# Nanobody mutations against an ASCH domain-containing protein

One leucine on a strand of the target, an ASCH domain-containing protein, was touched by all three binding loops (CDRs) of the starting nanobody. All structures and binding effects described here were computed, and none was measured.

Target sequence: MLYFAAVRRIARMGSMQPELSWPFEGEVFPQGLLAVVQKTVSAGEFPALTVIHDDEGDWLVSDGVHDPNDGASKLRHLHHVVDLDPSLARLATMPPGHVAWRATRYDVWTIEEWTYPDE

Starting nanobody: QVQLVESGGGMVQPGGSLRLSCAASGFTRSLRFMSWVRRAPGKGPEWVSYIISYWNVIDYADSVKGRFTISRDNAKNTLYLQMNSLKPEDTALYYCARRTMRSSDLLADIWGQGTQVTVSS

In silico complex, binder last:
């Protein structure tokens, strides 16, 4: 479903209005925003313990415990993850180039500057 | 600025193989989310595959799963599409594109010019 919608819009790239661009309004992720989500998190098997807002405006969510390269991470609507764990909602105000991490689902988020390893 | 140039297209018989390349130039850190899109004659664009170079995320359209393989050589800033077991319905102009996850539609914001693949007996 998502892929077909993206395909239909390719010819209009230069004219698109990025309503999903940061900054968002309030502590709410837009409904259509996608993120890379570790399978353990999207399946509800483990809490989200690391959230990245990278320097290009993309979002990544992991359990912070298992190696996300060993699990099947998938492209998911970010609001679905927030529905499973509303404590993620406040991270909508986290600027690009930052990571939020916490030790457990009950801890406050620690936010710090972040860039991809090895470059 | 980033530029994308596709190559490797050509004519091939059904069942044949081709390998497409997409050479990127400019600032390459912005190319973490890359995709292949194709446009068949008389049809709109069809998404083929994407790769996200962090966390090893790869996916394919159902019509090409098991036959096509996307890969990337970060040292060469080059994206590849290995196409095996080609069928006449794979005939299309193939583009590589940078995509963004900020749009609900996964819109690409940078395109190549495309490379033609023609599969006919």
């Amino acid at each position: 479903m998502l892929y077909f919608a993206a395909v239909r819009r390719i010819a209009r790239m230069g004219s698109m209005q990025p309503e999903l661009s940061w900054p968002f309004e309030g502590e709410v992720f837009p409904q259509g925003l996608l993120a890379v989500v570790q399978k353990t998190v999207s399946a509800g098997e483990f809490p989200a313990l690391t959230v990245i807002h990278d320097d290009e405006g993309d979002w990544l969510v992991s359990d912070g415990v298992h190696d996300p390269n060993d699990g099947a991470s998938k492209l998911r609507h970010l609001h679905h993850v927030v529905d499973l764990d509303p404590s993620l909602a406040r991270l909508a105000t986290m600027p690009p180039g930052h990571v939020a991490w916490r030790a457990t689902r009950y801890d406050v988020w620690t936010i710090e500057e972040w860039t991809y390893p090895d470059e | 600025q980033v530029q994308l140039v596709e190559s490797g297209g050509g004519m091939v018989q059904p069942g044949g193989s081709l390998r497409l390349s997409c050479a990127a130039s400019g600032f390459t850190r912005s190319l973490r989310f890359m995709s292949w899109v194709r446009r068949a004659p008389g049809k709109g664009p069809e998404w083929v595959s994407y790769i996200i170079s962090y966390w090893n995320v790869i996916d394919y359209a159902d019509s090409v799963k098991g036959r096509f393989t996307i890969s990337r050589d970060n040292a060469k800033n080059t994206l590849y599409l290995q196409m095996n077991s080609l069928k006449p319905e794979d005939t299309a102009l193939y583009y590589c594109a940078r995509r963004t996850m900020r749009s609900s539609d996964l819109l690409a914001d940078i395109w190549g010019q495309g490379t033609q693949v023609t599969v006919s007996s």

Numbering runs sequentially along each chain rather than by an antibody scheme, and residues belong to the binder unless labelled as the target's.

That leucine, target Leu75, met Phe33 of CDR1, Tyr50 of CDR2 and Met101 of CDR3. Trp55 covered a patch around target Val36 and Leu60, while Arg32 formed salt bridges with target Asp55 and Glu56. Each candidate was compared with the parent sequence, meaning the best design up to that point.

## Asp59→Pro and Asp105→Tyr

Together, Asp59→Pro and Asp105→Tyr came out far behind in the prediction. Asp59 in CDR2 had lacked a steady contact, and Asp105 in CDR3 had only grazed target Val7. The candidate could not be placed reliably, which those sparse contacts did not explain.

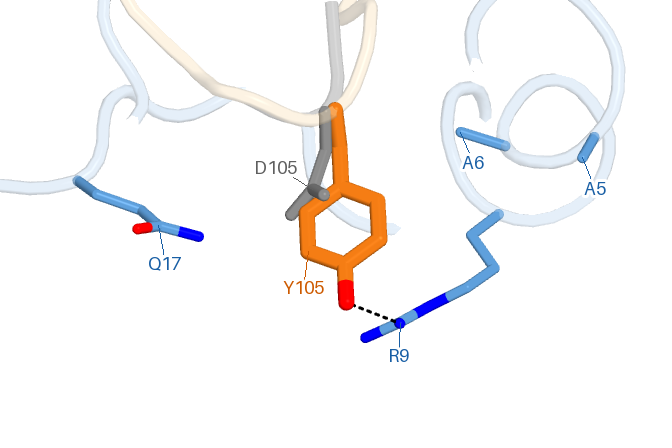
Asp105→Tyr near target Arg9 and Gln17, with the old side chain gray, the new one orange and target residues blue. In every panel, a dashed line is a polar contact in that particular model; the text follows the consensus of the predictions, so the two can differ.

## Leu107→Gln

Leu107→Gln left predicted binding essentially unchanged. Neither side chain at this CDR3 position engaged the target steadily, and the loss of Met101's backbone hydrogen bond to target Asp58 carried no evident cost. The mutation was not kept.

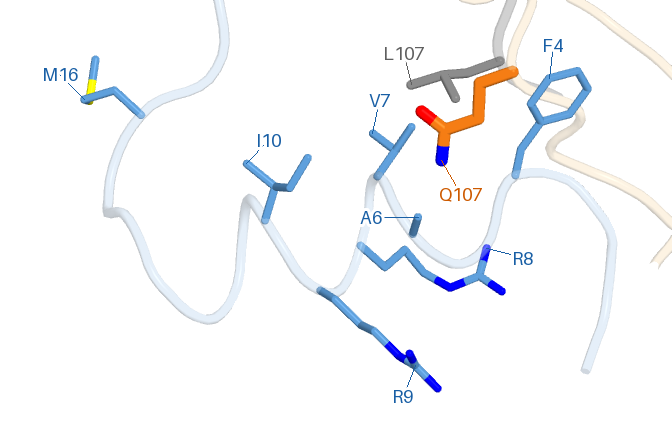
Leu107→Gln near target Phe4, Val7 and Ile10.

## Val57→Gln

Val57→Gln was predicted to weaken binding. The CDR2 valine had rested against target Ser73, and with glutamine no dependable binding orientation emerged. A longer, polar side chain may have fitted this spot poorly.

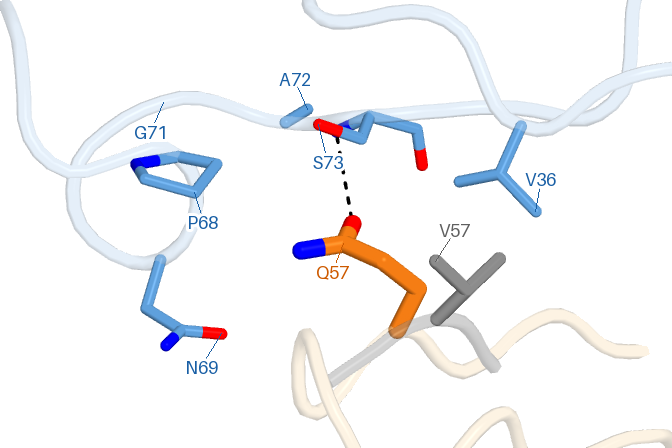
Val57→Gln beside target Val36, Asn69 and Ser73.

## Ser30→Asn

Ser30→Asn came out about level in the prediction and was set aside. Ser30 in CDR1 had touched target Glu56 and made a backbone hydrogen bond to it. The binder shifted and asparagine found no lasting partner, suggesting that this contact was dispensable here.

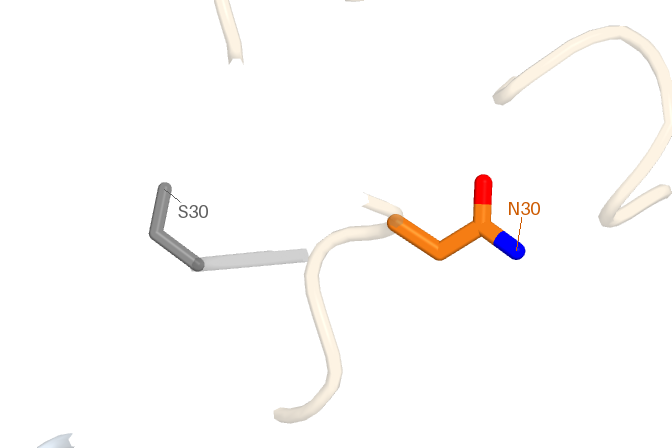
Ser30→Asn, with the old binder overlaid on the new pose and no target residue near enough to draw.

## Ser104→Asp

Ser104→Asp was computed to be favorable and entered the parent sequence. Serine had simply lain against target Gly32. Aspartate kept that contact, added a backbone-to-backbone hydrogen bond there and hydrogen-bonded to target His77, a plausible partner for a carboxylate.

The binder also moved. Arg102 traded contact with target Gly57 for a salt bridge to target Glu19, Pro45 reached target Met13, and Met101 lost its bond to target Asp58. The benefit may therefore have extended beyond the mutated CDR3 residue.

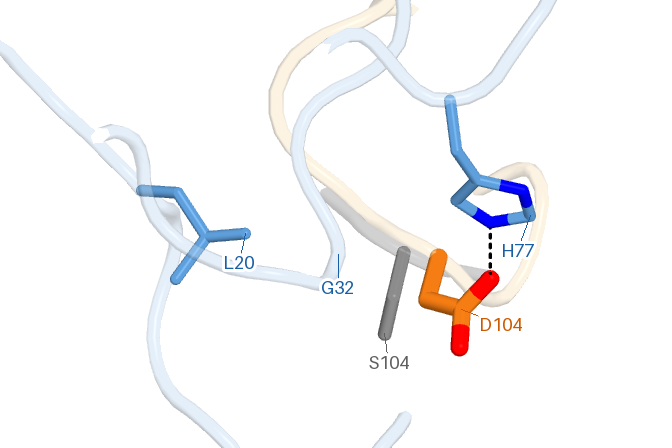
Ser104→Asp with target Leu20, Gly32 and His77.

## Tyr54→Met and Ser103→Thr

With Tyr54→Met and Ser103→Thr, predicted binding was stronger, and both were carried forward. In CDR2, the flexible, nonpolar methionine retained tyrosine's contacts with target Leu60 and Tyr116 but gave up target Trp114. In CDR3, threonine brushed target Leu20, Gly32 and Leu34 as serine had, along with target Gln17. Neither mutation could be credited separately.

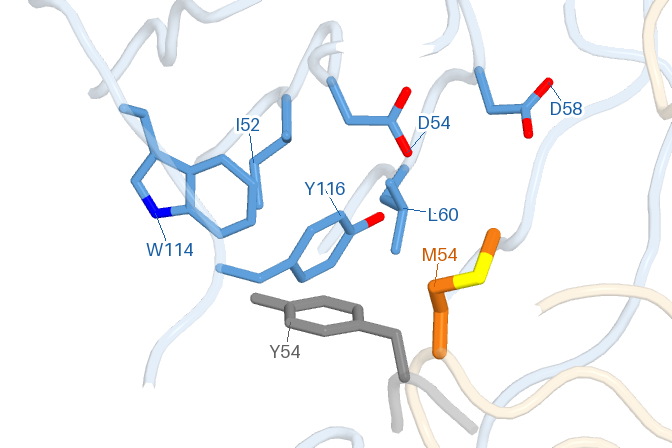
Tyr54→Met among target Leu60, Trp114 and Tyr116.

## Arg29→Phe and Met54→Tyr

The pairing of Arg29→Phe with Met54→Tyr was predicted to destabilize the complex greatly. Arg29 in CDR1 had only skimmed target Glu56, while Met54 had leaned on target Leu60 and Tyr116. No reliable pose remained. Tyrosine had been accommodated at position 54 earlier, which cast some suspicion on losing a positive charge near the acidic loop, but the effects were not separated.

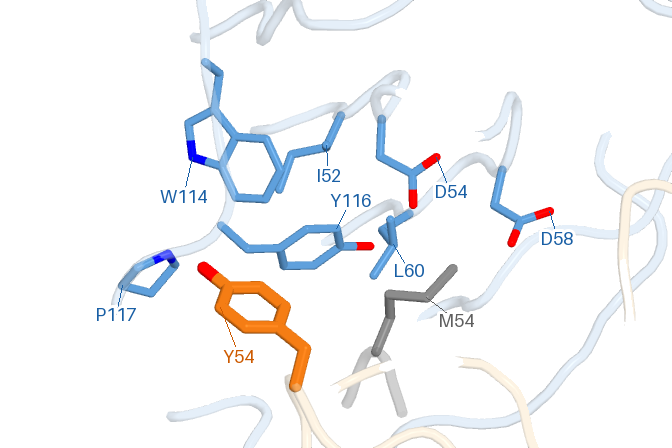
Met54→Tyr among target Leu60, Trp114, Tyr116 and Pro117.

## Trp55→Phe

Trp55→Phe came out behind in the prediction. The smaller CDR2 ring still met target Val36, Leu60, Ser62, Pro68 and Ser73, but no longer target Val61. As the binder shifted, Asn56 reached target Asn69, while Ser30 and Asp104 lost backbone hydrogen bonds. Tryptophan's broad ring probably seated the binder better on this largely nonpolar patch.

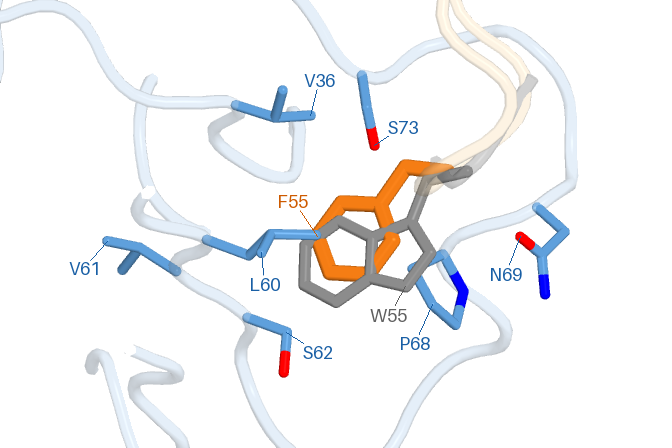
Trp55→Phe against target Val36, Leu60, Val61 and Pro68.

## Ile52→Pro and Thr103→Asp

Predicted binding was much weaker with Ile52→Pro and Thr103→Asp. Ile52 in CDR2 had contacted target Val36 and Leu75, whereas Thr103 had made only glancing contacts. The candidate's placement was uncertain. Proline may have distorted the backbone, or the new charge may have been poorly accommodated.

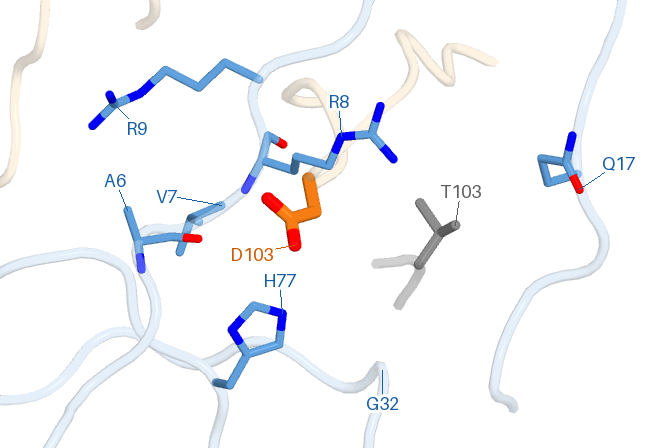
Thr103→Asp, overlaid on the earlier design's pose, near target Gln17, Gly32 and His77.

## Asp59→Trp

Asp59→Trp was computed to be strongly unfavorable. In this parent sequence Asp59 formed a salt bridge with target Arg9, which tryptophan cannot make, and the candidate had no trustworthy pose. The bridge may not have been the whole story, since the double mutant containing Pro59 had fared badly before it appeared.

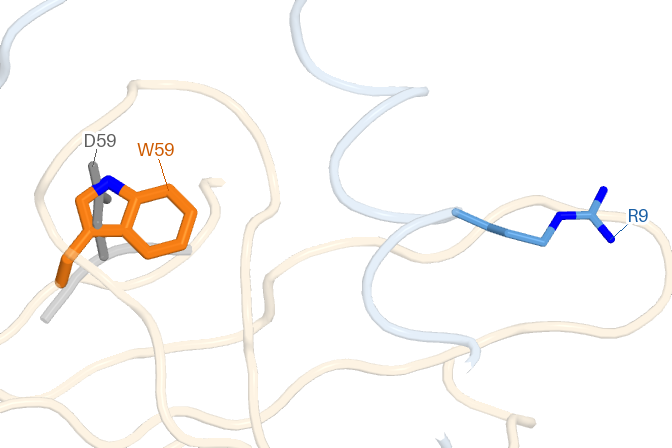
Asp59→Trp beside target Arg9.

## Val57→Tyr and Asp104→Arg

The candidate carrying Val57→Tyr and Asp104→Arg fell far behind in the prediction. Val57 had touched target Ser73 and Lys74, and Asp104 had hydrogen-bonded to target Gly32 and His77. No convincing complex was modelled. Added bulk at either position, or the charge reversal, could have been responsible.

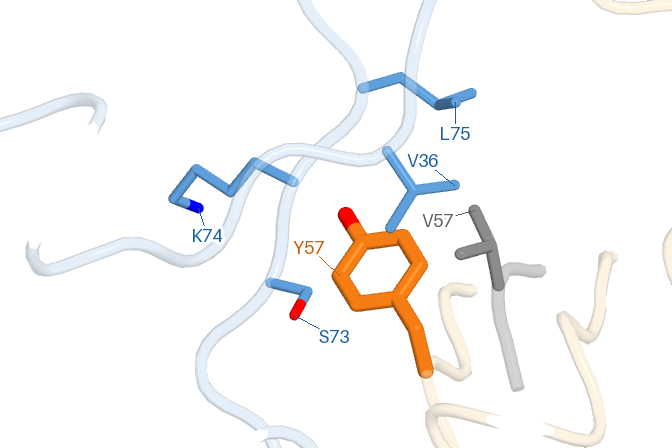
Val57→Tyr near target Val36, Ser73, Lys74 and Leu75.

## Arg102→Ser

Arg102→Ser was predicted to destabilize the complex. This CDR3 arginine had formed salt bridges with target Glu19 and Asp58 and hydrogen bonds with the backbones of target Leu20 and Glu56. Serine scarcely reached target Leu20 and Leu33, and the binder shifted, separating Asp104 from target Gly32. Both length and positive charge appeared useful between these acidic residues.

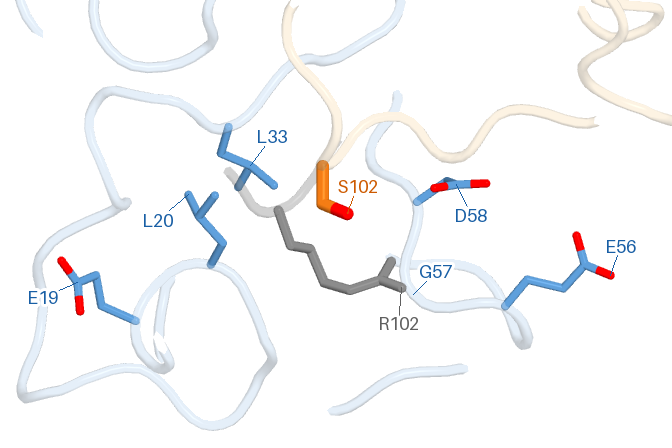
Arg102→Ser among target Glu19, Leu20, Glu56 and Asp58.

## Asp109→Tyr

Asp109→Tyr made predicted binding much weaker. The CDR3 aspartate had contacted target Met16 while lying near the like charge of target Glu19. Tyrosine removed that charge but made no steady contact, and in the altered pose Ser30, Val57 and Asp104 each lost an interaction. The ring may have been too bulky for the loop's earlier arrangement.

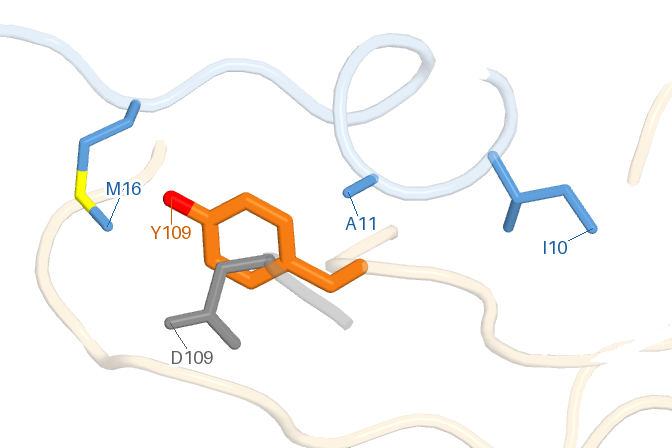
Asp109→Tyr near target Ile10, Ala11 and Met16, with the old binder overlaid on the new pose.

## Ser30→Met and Thr100→Ser

Combining Ser30→Met with Thr100→Ser was computed to be unfavorable. Ser30 had hydrogen-bonded to target Glu56, and Thr100 in CDR3 had lightly touched target Glu19. Neither replacement held a contact. The binder moved, and although Arg32 and Arg99 gained bonds to target Glu56, Met101 lost its backbone pairing with target Leu34. That loss may have mattered, but it could not be assigned to either mutation.

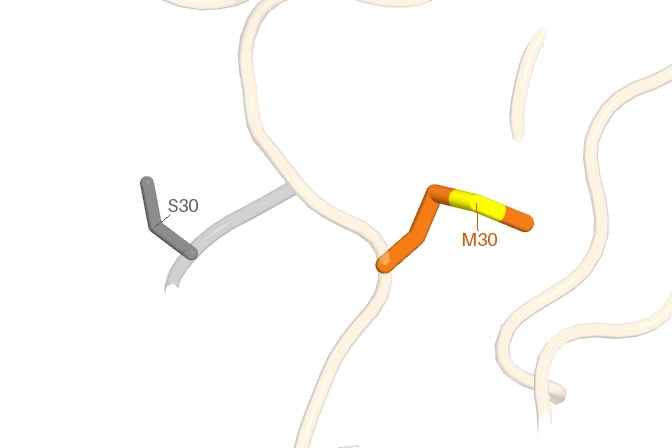
Ser30→Met, with the old binder superimposed on the new pose and no target residue within drawing range.

## Asp109→Gly

Asp109→Gly was predicted to strengthen binding greatly and joined the parent sequence. Glycine gave up the contact with target Met16 and only grazed target Gly14 and Ser15, but it placed no negative charge near target Glu19. The binder resettled, Thr100 hydrogen-bonded to that glutamate, and Met101 regained its backbone bond to target Asp58.

Charge removal alone could not explain this, because tyrosine had removed it too. Glycine's small size or backbone freedom probably let the loop take advantage of the reduced repulsion.

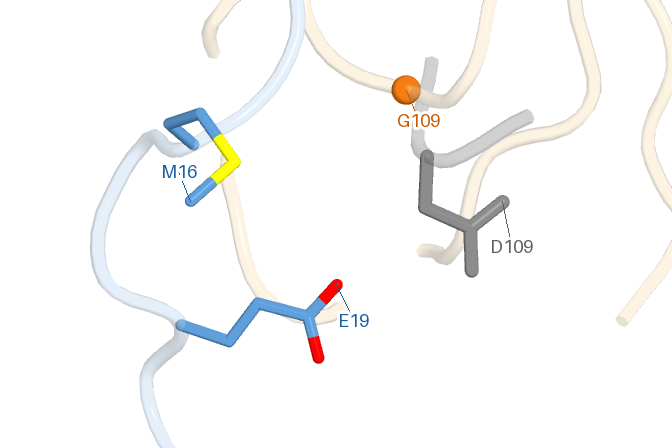
Asp109→Gly beside target Met16 and Glu19.

## Val57→Tyr

On its own, Val57→Tyr came out far behind in the prediction. Tyrosine kept valine's contacts with target Ser73 and Lys74 but lost target Val36. The binder shifted, and although Met54 reached target Trp114, both Phe33 and Ile52 left target Leu75. Together with the glutamine result, this suggested that position 57 suited a compact side chain.

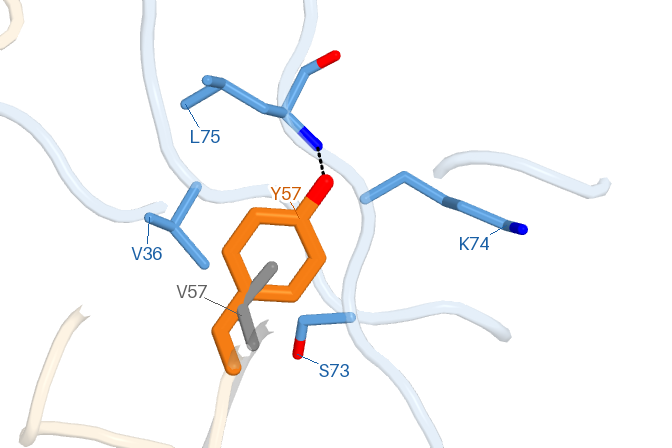
Val57→Tyr with target Val36, Ser73, Lys74 and Leu75.

## The resulting design

The best design carried Tyr54→Met, Ser103→Thr, Ser104→Asp and Asp109→Gly. Its interface was modelled with confidence, and its predicted binding was much stronger than that of the starting nanobody.

Final sequence: QVQLVESGGGMVQPGGSLRLSCAASGFTRSLRFMSWVRRAPGKGPEWVSYIISMWNVIDYADSVKGRFTISRDNAKNTLYLQMNSLKPEDTALYYCARRTMRTDDLLAGIWGQGTQVTVSS

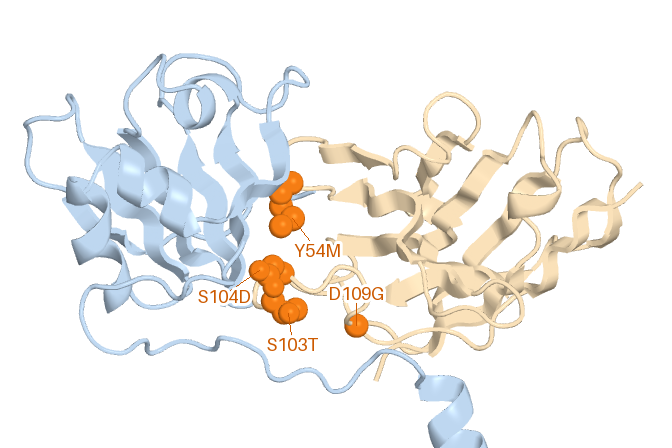
The whole final complex, with the target pale blue, the binder pale orange and side chains that differ from the start as orange spheres.

## What this target wanted from a binder

The predictions favored nonpolar coverage of the strands bearing target Val36, Leu60 and Leu75. Phe33, Tyr50, Ile52, Met54 and Met101 contributed to it, although their individual roles were not isolated. Size preferences were local, with a broad tryptophan preferred at 55 and a compact valine at 57.

Around that core, they favored complementary polar groups. A long, positive side chain at 102 spanned target Glu19 and Asp58, and aspartate at 104 engaged target Gly32 and His77. Arg32 and Arg98, neither of them varied, paired with the acidic stretch around target Glu56. Glycine was preferred at 109, near target Glu19.

The changes to avoid, according to the predictions, were larger side chains at 57, a smaller ring at 55, tryptophan in place of Asp59, a short neutral residue at 102, and either negative charge or aromatic bulk at 109.